The starting design is an antibody Fv modelled against a mostly helical face of beta-alanine--pyruvate aminotransferase from Rhodoferax sp. All structures and outcomes here are computed predictions rather than measurements, and real binding may differ.

Target sequence: MACAAGIAALDLLEREDGPGRVRALAPFFEQAVHSLNGARHVLDIRNIGLAAGLTIAPLPGEPARRPYEIAMKCWEAGFYVRYGGDTIQLAPPFISEQAEIERLINALGDALQATD

Starting design: VH: EVQLQQSGPELVQPGASVKISCKTSGYNFNILIMHWVKQSHGKSLEWIGGILVGTEFASYKQSFKDKATLTVDKSSSTAYMELNSLTSEDSAVYYCATRSFGYWGQGTLVTVSA VL: DILLTQSPAILSVSPGERVSFSCRASQSVSNLLHWFQQRINGSPRLLIEYASKLASGIPSRFSGSGSGTDFTLTINSVESEDIADYYCQQSKRDPTTFGSGTKLEIK

Binder residues carry the prefix H: (heavy chain) or L: (light chain), and target residues have no prefix. Numbering runs sequentially along each chain, without an antibody numbering scheme.

CDR-H2 lies along the target helix that carries F28, Q31 and S35. CDR-H3 meets another helix at R103, N106 and D110, and CDR-H1 spans the two. The light chain hydrogen-bonds to R103 and reaches toward E97 and Q98. Each step makes substitutions in the best design so far, called the parent, and is judged against it.

## Step 1: H:L52I

In CDR-H2, H:L52 rests against F28, Q31 and A32. Replacing it with its isomer isoleucine is predicted to be helpful, and the variant becomes the parent.

H:I52 touches the same residues, so the contacts alone do not explain the gain. Branching closer to the backbone may suit the local shape better.

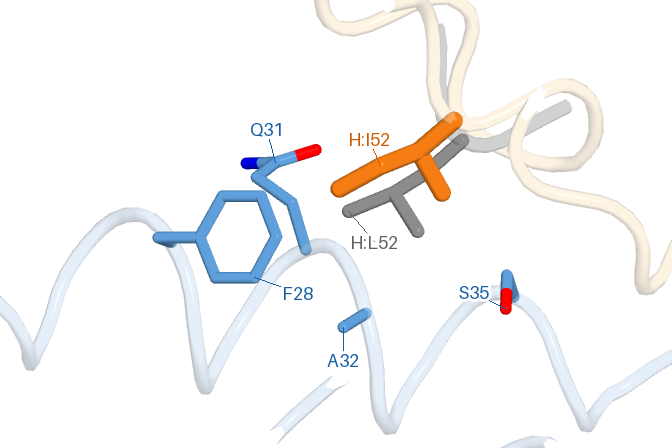
H:L52I beside F28, Q31 and A32, with the old side chain in gray, the new one in orange and target residues in blue. Throughout, dashed lines are the polar contacts of just the one model drawn; the text follows the consensus of the predictions, so the two can differ.

## Step 2: H:I33K

H:I33, in CDR-H1, lies against E102, and lysine brings a positive charge near that acid. The substitution is predicted to be very damaging and is dropped.

The variant has no reliable placement on the target. A nearby opposite charge does not guarantee a useful salt bridge: if the site is enclosed, stripping water from lysine may cost more than pairing returns.

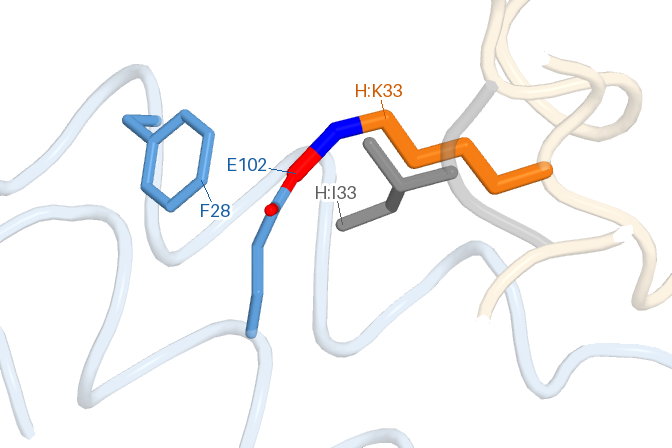
H:I33K with target residues F28 and E102.

## Step 3: H:I33F

The same isoleucine next to E102 now becomes phenylalanine. This is predicted to stabilize the complex, and H:F33 joins H:I52 in the parent.

The ring keeps the contact with E102 and also reaches F28, A32 and I105. It probably fills a nonpolar recess between the helices that isoleucine only partly occupies.

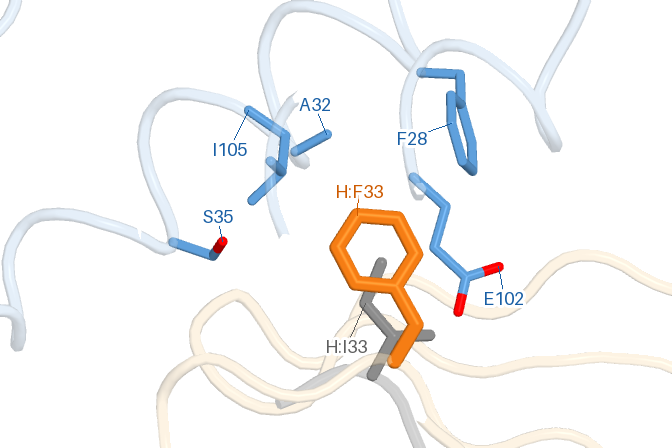
H:I33F among F28, A32, E102 and I105.

## Step 4: H:S100A and H:G102A

Both substitutions fall in CDR-H3. H:S100 hydrogen-bonds to N106, leans on R103 and bonds to E102 through its own backbone, while H:G102 has no lasting target contact. The alanine pair is predicted to be harmless but brings no gain, so the parent stays.

H:A100 loses the bond to N106 but retains the other contacts, and H:A102 remains off the target. Elsewhere, H:R99 gains a hydrogen bond to N106, L:Y50 meets E100, and the L:D94 backbone bonds to E97. These adjustments may offset the loss.

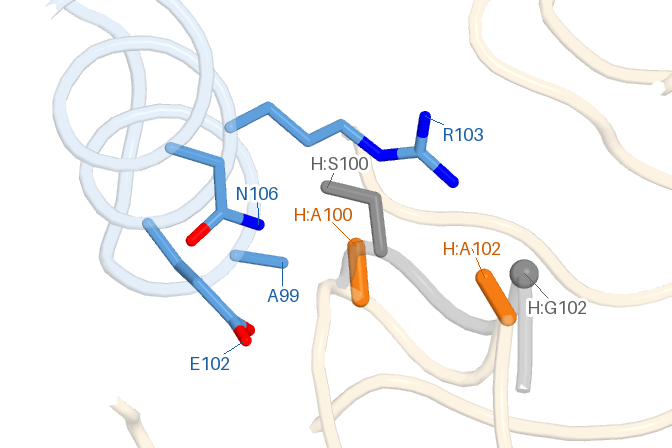
H:S100A and H:G102A, shown with E102, R103 and N106.

## Step 5: H:F33H

Histidine replaces the phenylalanine that sits among F28, A32, E102 and I105. A large destabilization of the complex is predicted, and H:F33 is kept.

No dependable binding arrangement emerges. Histidine is aromatic but smaller and more polar, which suggests that a ring is not enough and that nonpolar character matters here.

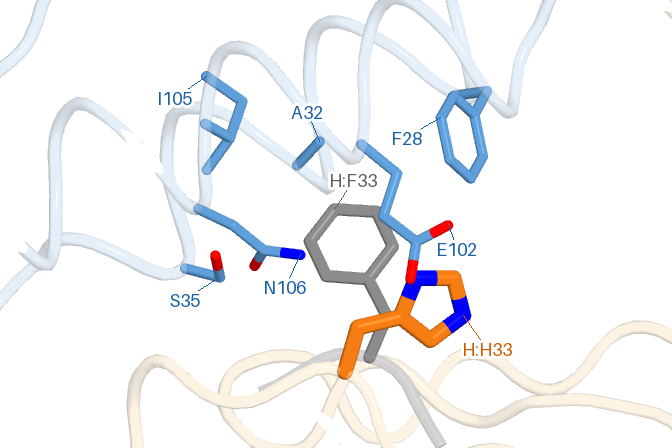
H:F33H with F28, A32, E102 and I105 around it.

## Step 6: L:E49R and L:S91I

In the current parent, the framework residue L:E49 forms a salt bridge with R103, and L:S91 in CDR-L3 hydrogen-bonds to E100. Changing them to arginine and isoleucine is predicted to be very harmful, and neither is carried forward.

The model cannot place this variant with confidence. Arginine could repel R103, and isoleucine removes a hydroxyl while adding bulk near E100. Either or both could be responsible.

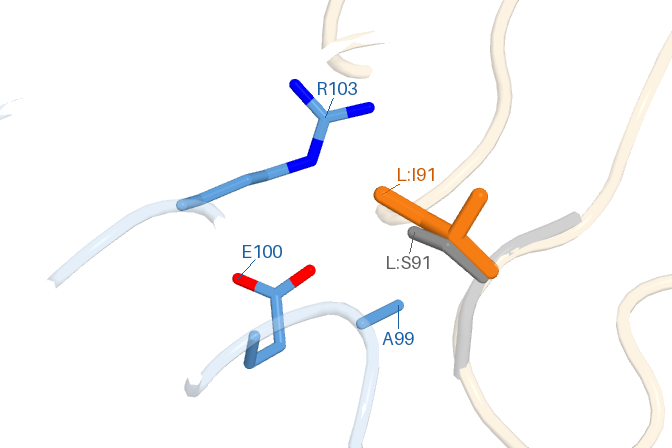
L:S91I laid onto the parent's pose, near A99, E100 and R103.

## Step 7: H:S100A

This time alanine replaces only H:S100, the serine in contact with E102, R103 and N106. The substitution is predicted to be tolerated, with no clear advantage, and the parent is unchanged.

The bond to N106 again disappears, the backbone bond to E102 and the contact with R103 persist, and L:Y50 picks up E100. The serine hydroxyl therefore appears dispensable.

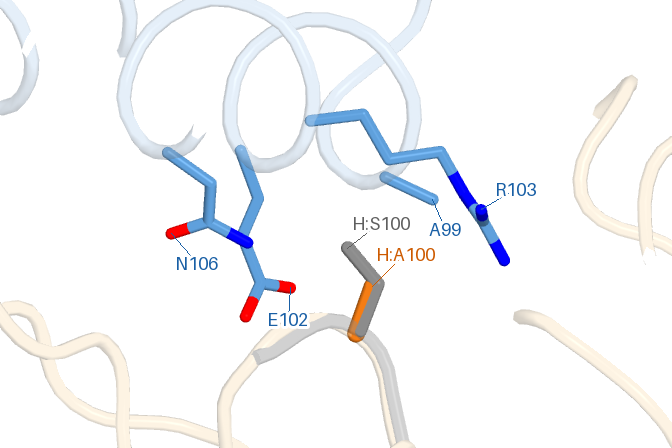
H:S100A next to E102, R103 and N106.

## Step 8: L:L32Y

L:L32 of CDR-L1 rests on E100, and tyrosine offers a larger side chain with a polar tip. The complex is predicted to be about as stable as before, so leucine stays.

L:Y32 rests on E100 too, and L:Y50 gains a hydrogen bond to R103. The site seems to have room for a ring, but an added hydrogen bond need not improve the whole interface.

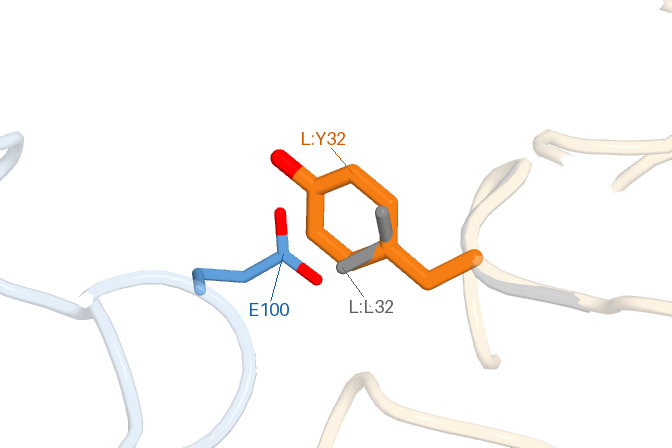
L:L32Y beside target residue E100.

## Step 9: H:F57N and H:S100K

Asparagine replaces H:F57, which covers F28 and Q31 from CDR-H2, and lysine replaces H:S100 beside E102, R103 and N106. Together they are predicted to destabilize the complex severely, and both are discarded.

The resulting pose is too uncertain to read contacts from. Asparagine may give up useful nonpolar surface, while lysine may crowd the interface or repel R103. This step cannot separate the effects.

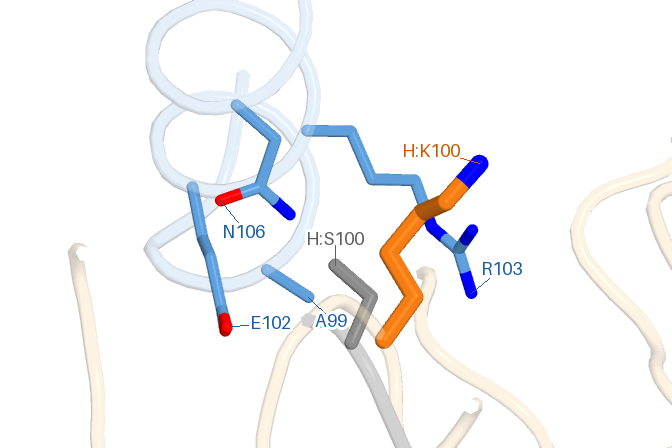
H:S100K superimposed on the parent's pose, with E102, R103 and N106.

## Step 10: H:F57Y

Here the H:F57 ring, lying against F28 and Q31, gains a hydroxyl. Tyrosine is predicted to be harmless, performing much like the parent, and is not adopted.

H:Y57 has the same partners. The ring presumably does the work, since the hydroxyl finds no hydrogen bond on the target.

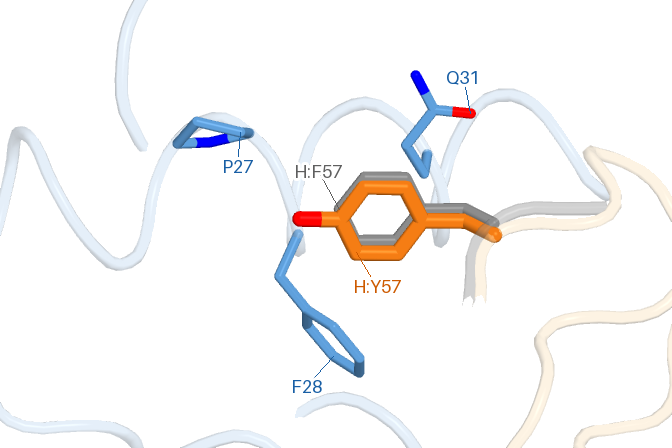
H:F57Y alongside P27, F28 and Q31.

## Step 11: H:I31K and H:T55V

H:I31 in CDR-H1 nestles against L36, A39 and G109. H:T55 in CDR-H2 hydrogen-bonds to the side chain and backbone of Q31 and also touches target H34 and S35. Substituting lysine and valine is predicted to be highly damaging, and the parent stands.

No trustworthy pose is found. Lysine puts a charge on a nonpolar patch, and valine mimics threonine's shape without its hydroxyl. Both are plausible causes, and neither is tested alone.

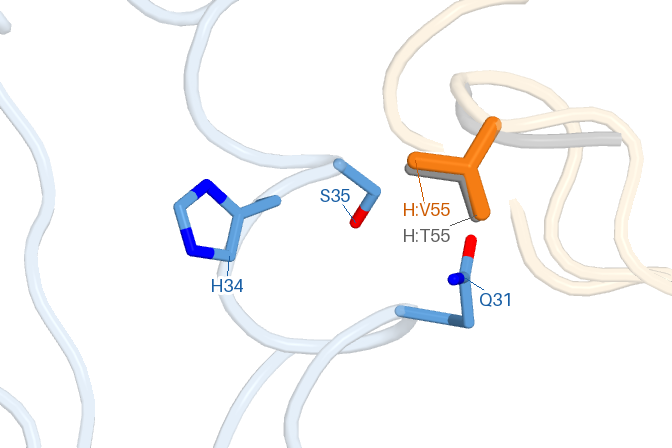
H:T55V laid onto the parent's pose, by target Q31, H34 and S35.

## Step 12: H:Y27L

H:Y27 in CDR-H1 hydrogen-bonds to D110. Leucine in its place is predicted to be tolerated without being an improvement, so tyrosine remains.

H:L27 makes no persistent contact with the target, while the L:D94 backbone gains a bond to E97. The tyrosine's bond may be worth little because water can replace it.

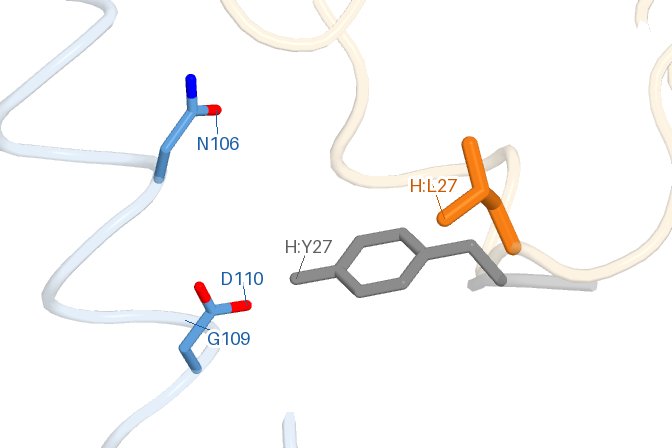
H:Y27L shown with N106, G109 and D110.

## Step 13: H:F33R

Arginine takes the place of H:F33, whose neighbors are F28, A32, E102 and I105. The change is predicted to be severely harmful and is set aside.

As with lysine, the binder finds no convincing position. The likely reading is that this recess accepts a positive charge poorly, despite E102 bordering it.

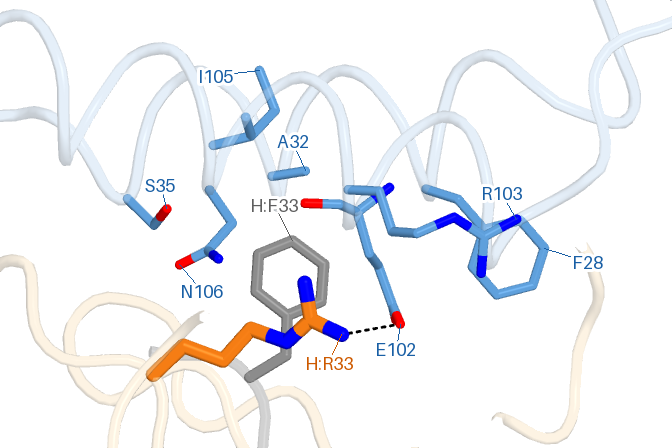
H:F33R amid F28, A32, E102 and I105.

## Step 14: L:R93K and L:D94H

In CDR-L3, L:R93 forms a salt bridge with E97 but lies near the like-charged R21. L:D94 touches E97 and Q98 and bonds to the Q98 backbone, with its negative charge close to that of E97. Lysine and histidine at these positions are predicted to be advantageous, and both enter the parent.

L:K93 only grazes E97, and L:H94 just brushes E97 and Q98. In the heavy chain, H:I31 gains contact with Q113. Relief of charge repulsion may outweigh the lost polar bonds, though neither substitution can be credited separately.

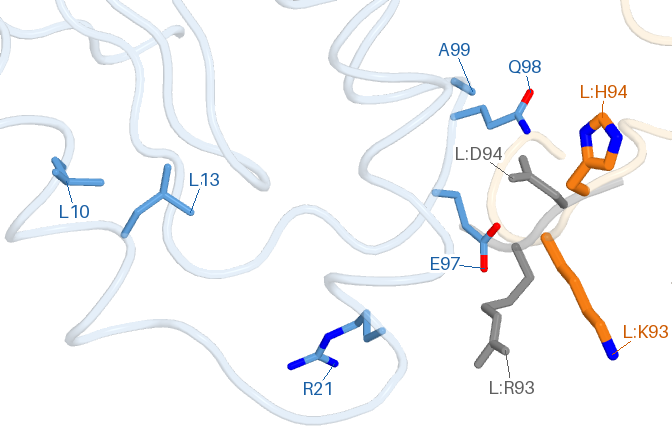
L:R93K and L:D94H near R21, E97 and Q98.

## Step 15: H:F33Y

Tyrosine adds a hydroxyl to the H:F33 ring, which is seated against F28, A32, E102 and I105. This is predicted to destabilize the complex greatly, so phenylalanine is retained.

The variant cannot be positioned reliably. The addition that is tolerated at H:F57 probably lacks room or a hydrogen-bonding partner in this recess.

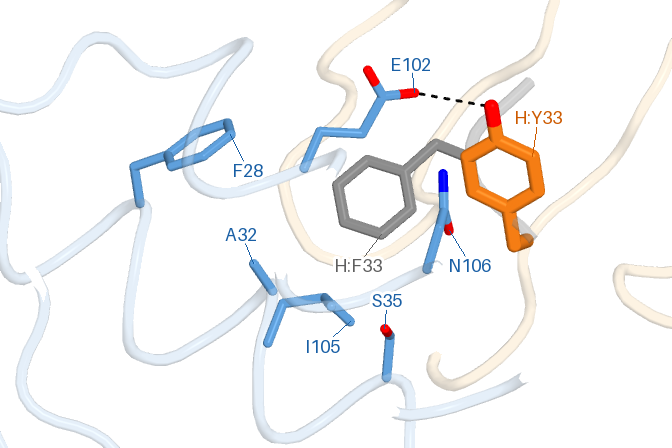
H:F33Y with F28, A32, S35, E102 and I105.

## The resulting design

The best design is that of step 14, carrying H:L52I, H:I33F, L:R93K and L:D94H. Its interface is modelled with confidence, and the combination is predicted to be highly advantageous over the start.

Final design: VH: EVQLQQSGPELVQPGASVKISCKTSGYNFNILFMHWVKQSHGKSLEWIGGIIVGTEFASYKQSFKDKATLTVDKSSSTAYMELNSLTSEDSAVYYCATRSFGYWGQGTLVTVSA VL: DILLTQSPAILSVSPGERVSFSCRASQSVSNLLHWFQQRINGSPRLLIEYASKLASGIPSRFSGSGSGTDFTLTINSVESEDIADYYCQQSKKHPTTFGSGTKLEIK

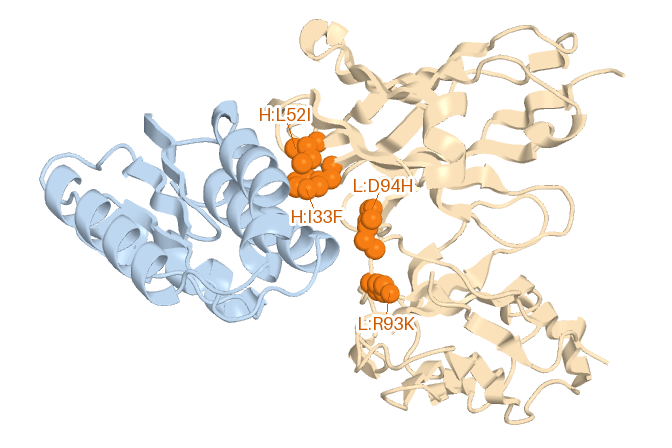
The whole final complex, with the target in pale blue, the binder in pale orange and side chains that differ from the start as orange spheres.

## What this target wants

The predictions favor a nonpolar heavy-chain core: H:F33 between F28, A32, E102 and I105, with H:I52 next to it. H:I31 covers the patch at L36 and A39, and either phenylalanine or tyrosine serves at H:57. Around this core, the modelled interface keeps polar links from H:T55 to Q31, H:H35 to E102, H:R99 to D110, and L:H34 and L:Y50 to R103, although their individual worth is untested. Near R21 and E97, light contact from L:K93 and L:H94 is preferred to the original charged pair. H:Y27, H:S100 and L:L32 have some latitude, accepting leucine, alanine and tyrosine respectively.

Above all, the predictions argue against charged or polar side chains at H:33, even tyrosine. They also disfavor the pairs L:E49R with L:S91I, H:F57N with H:S100K, and H:I31K with H:T55V, each of which adds a positive charge while removing a hydrogen-bonding side chain.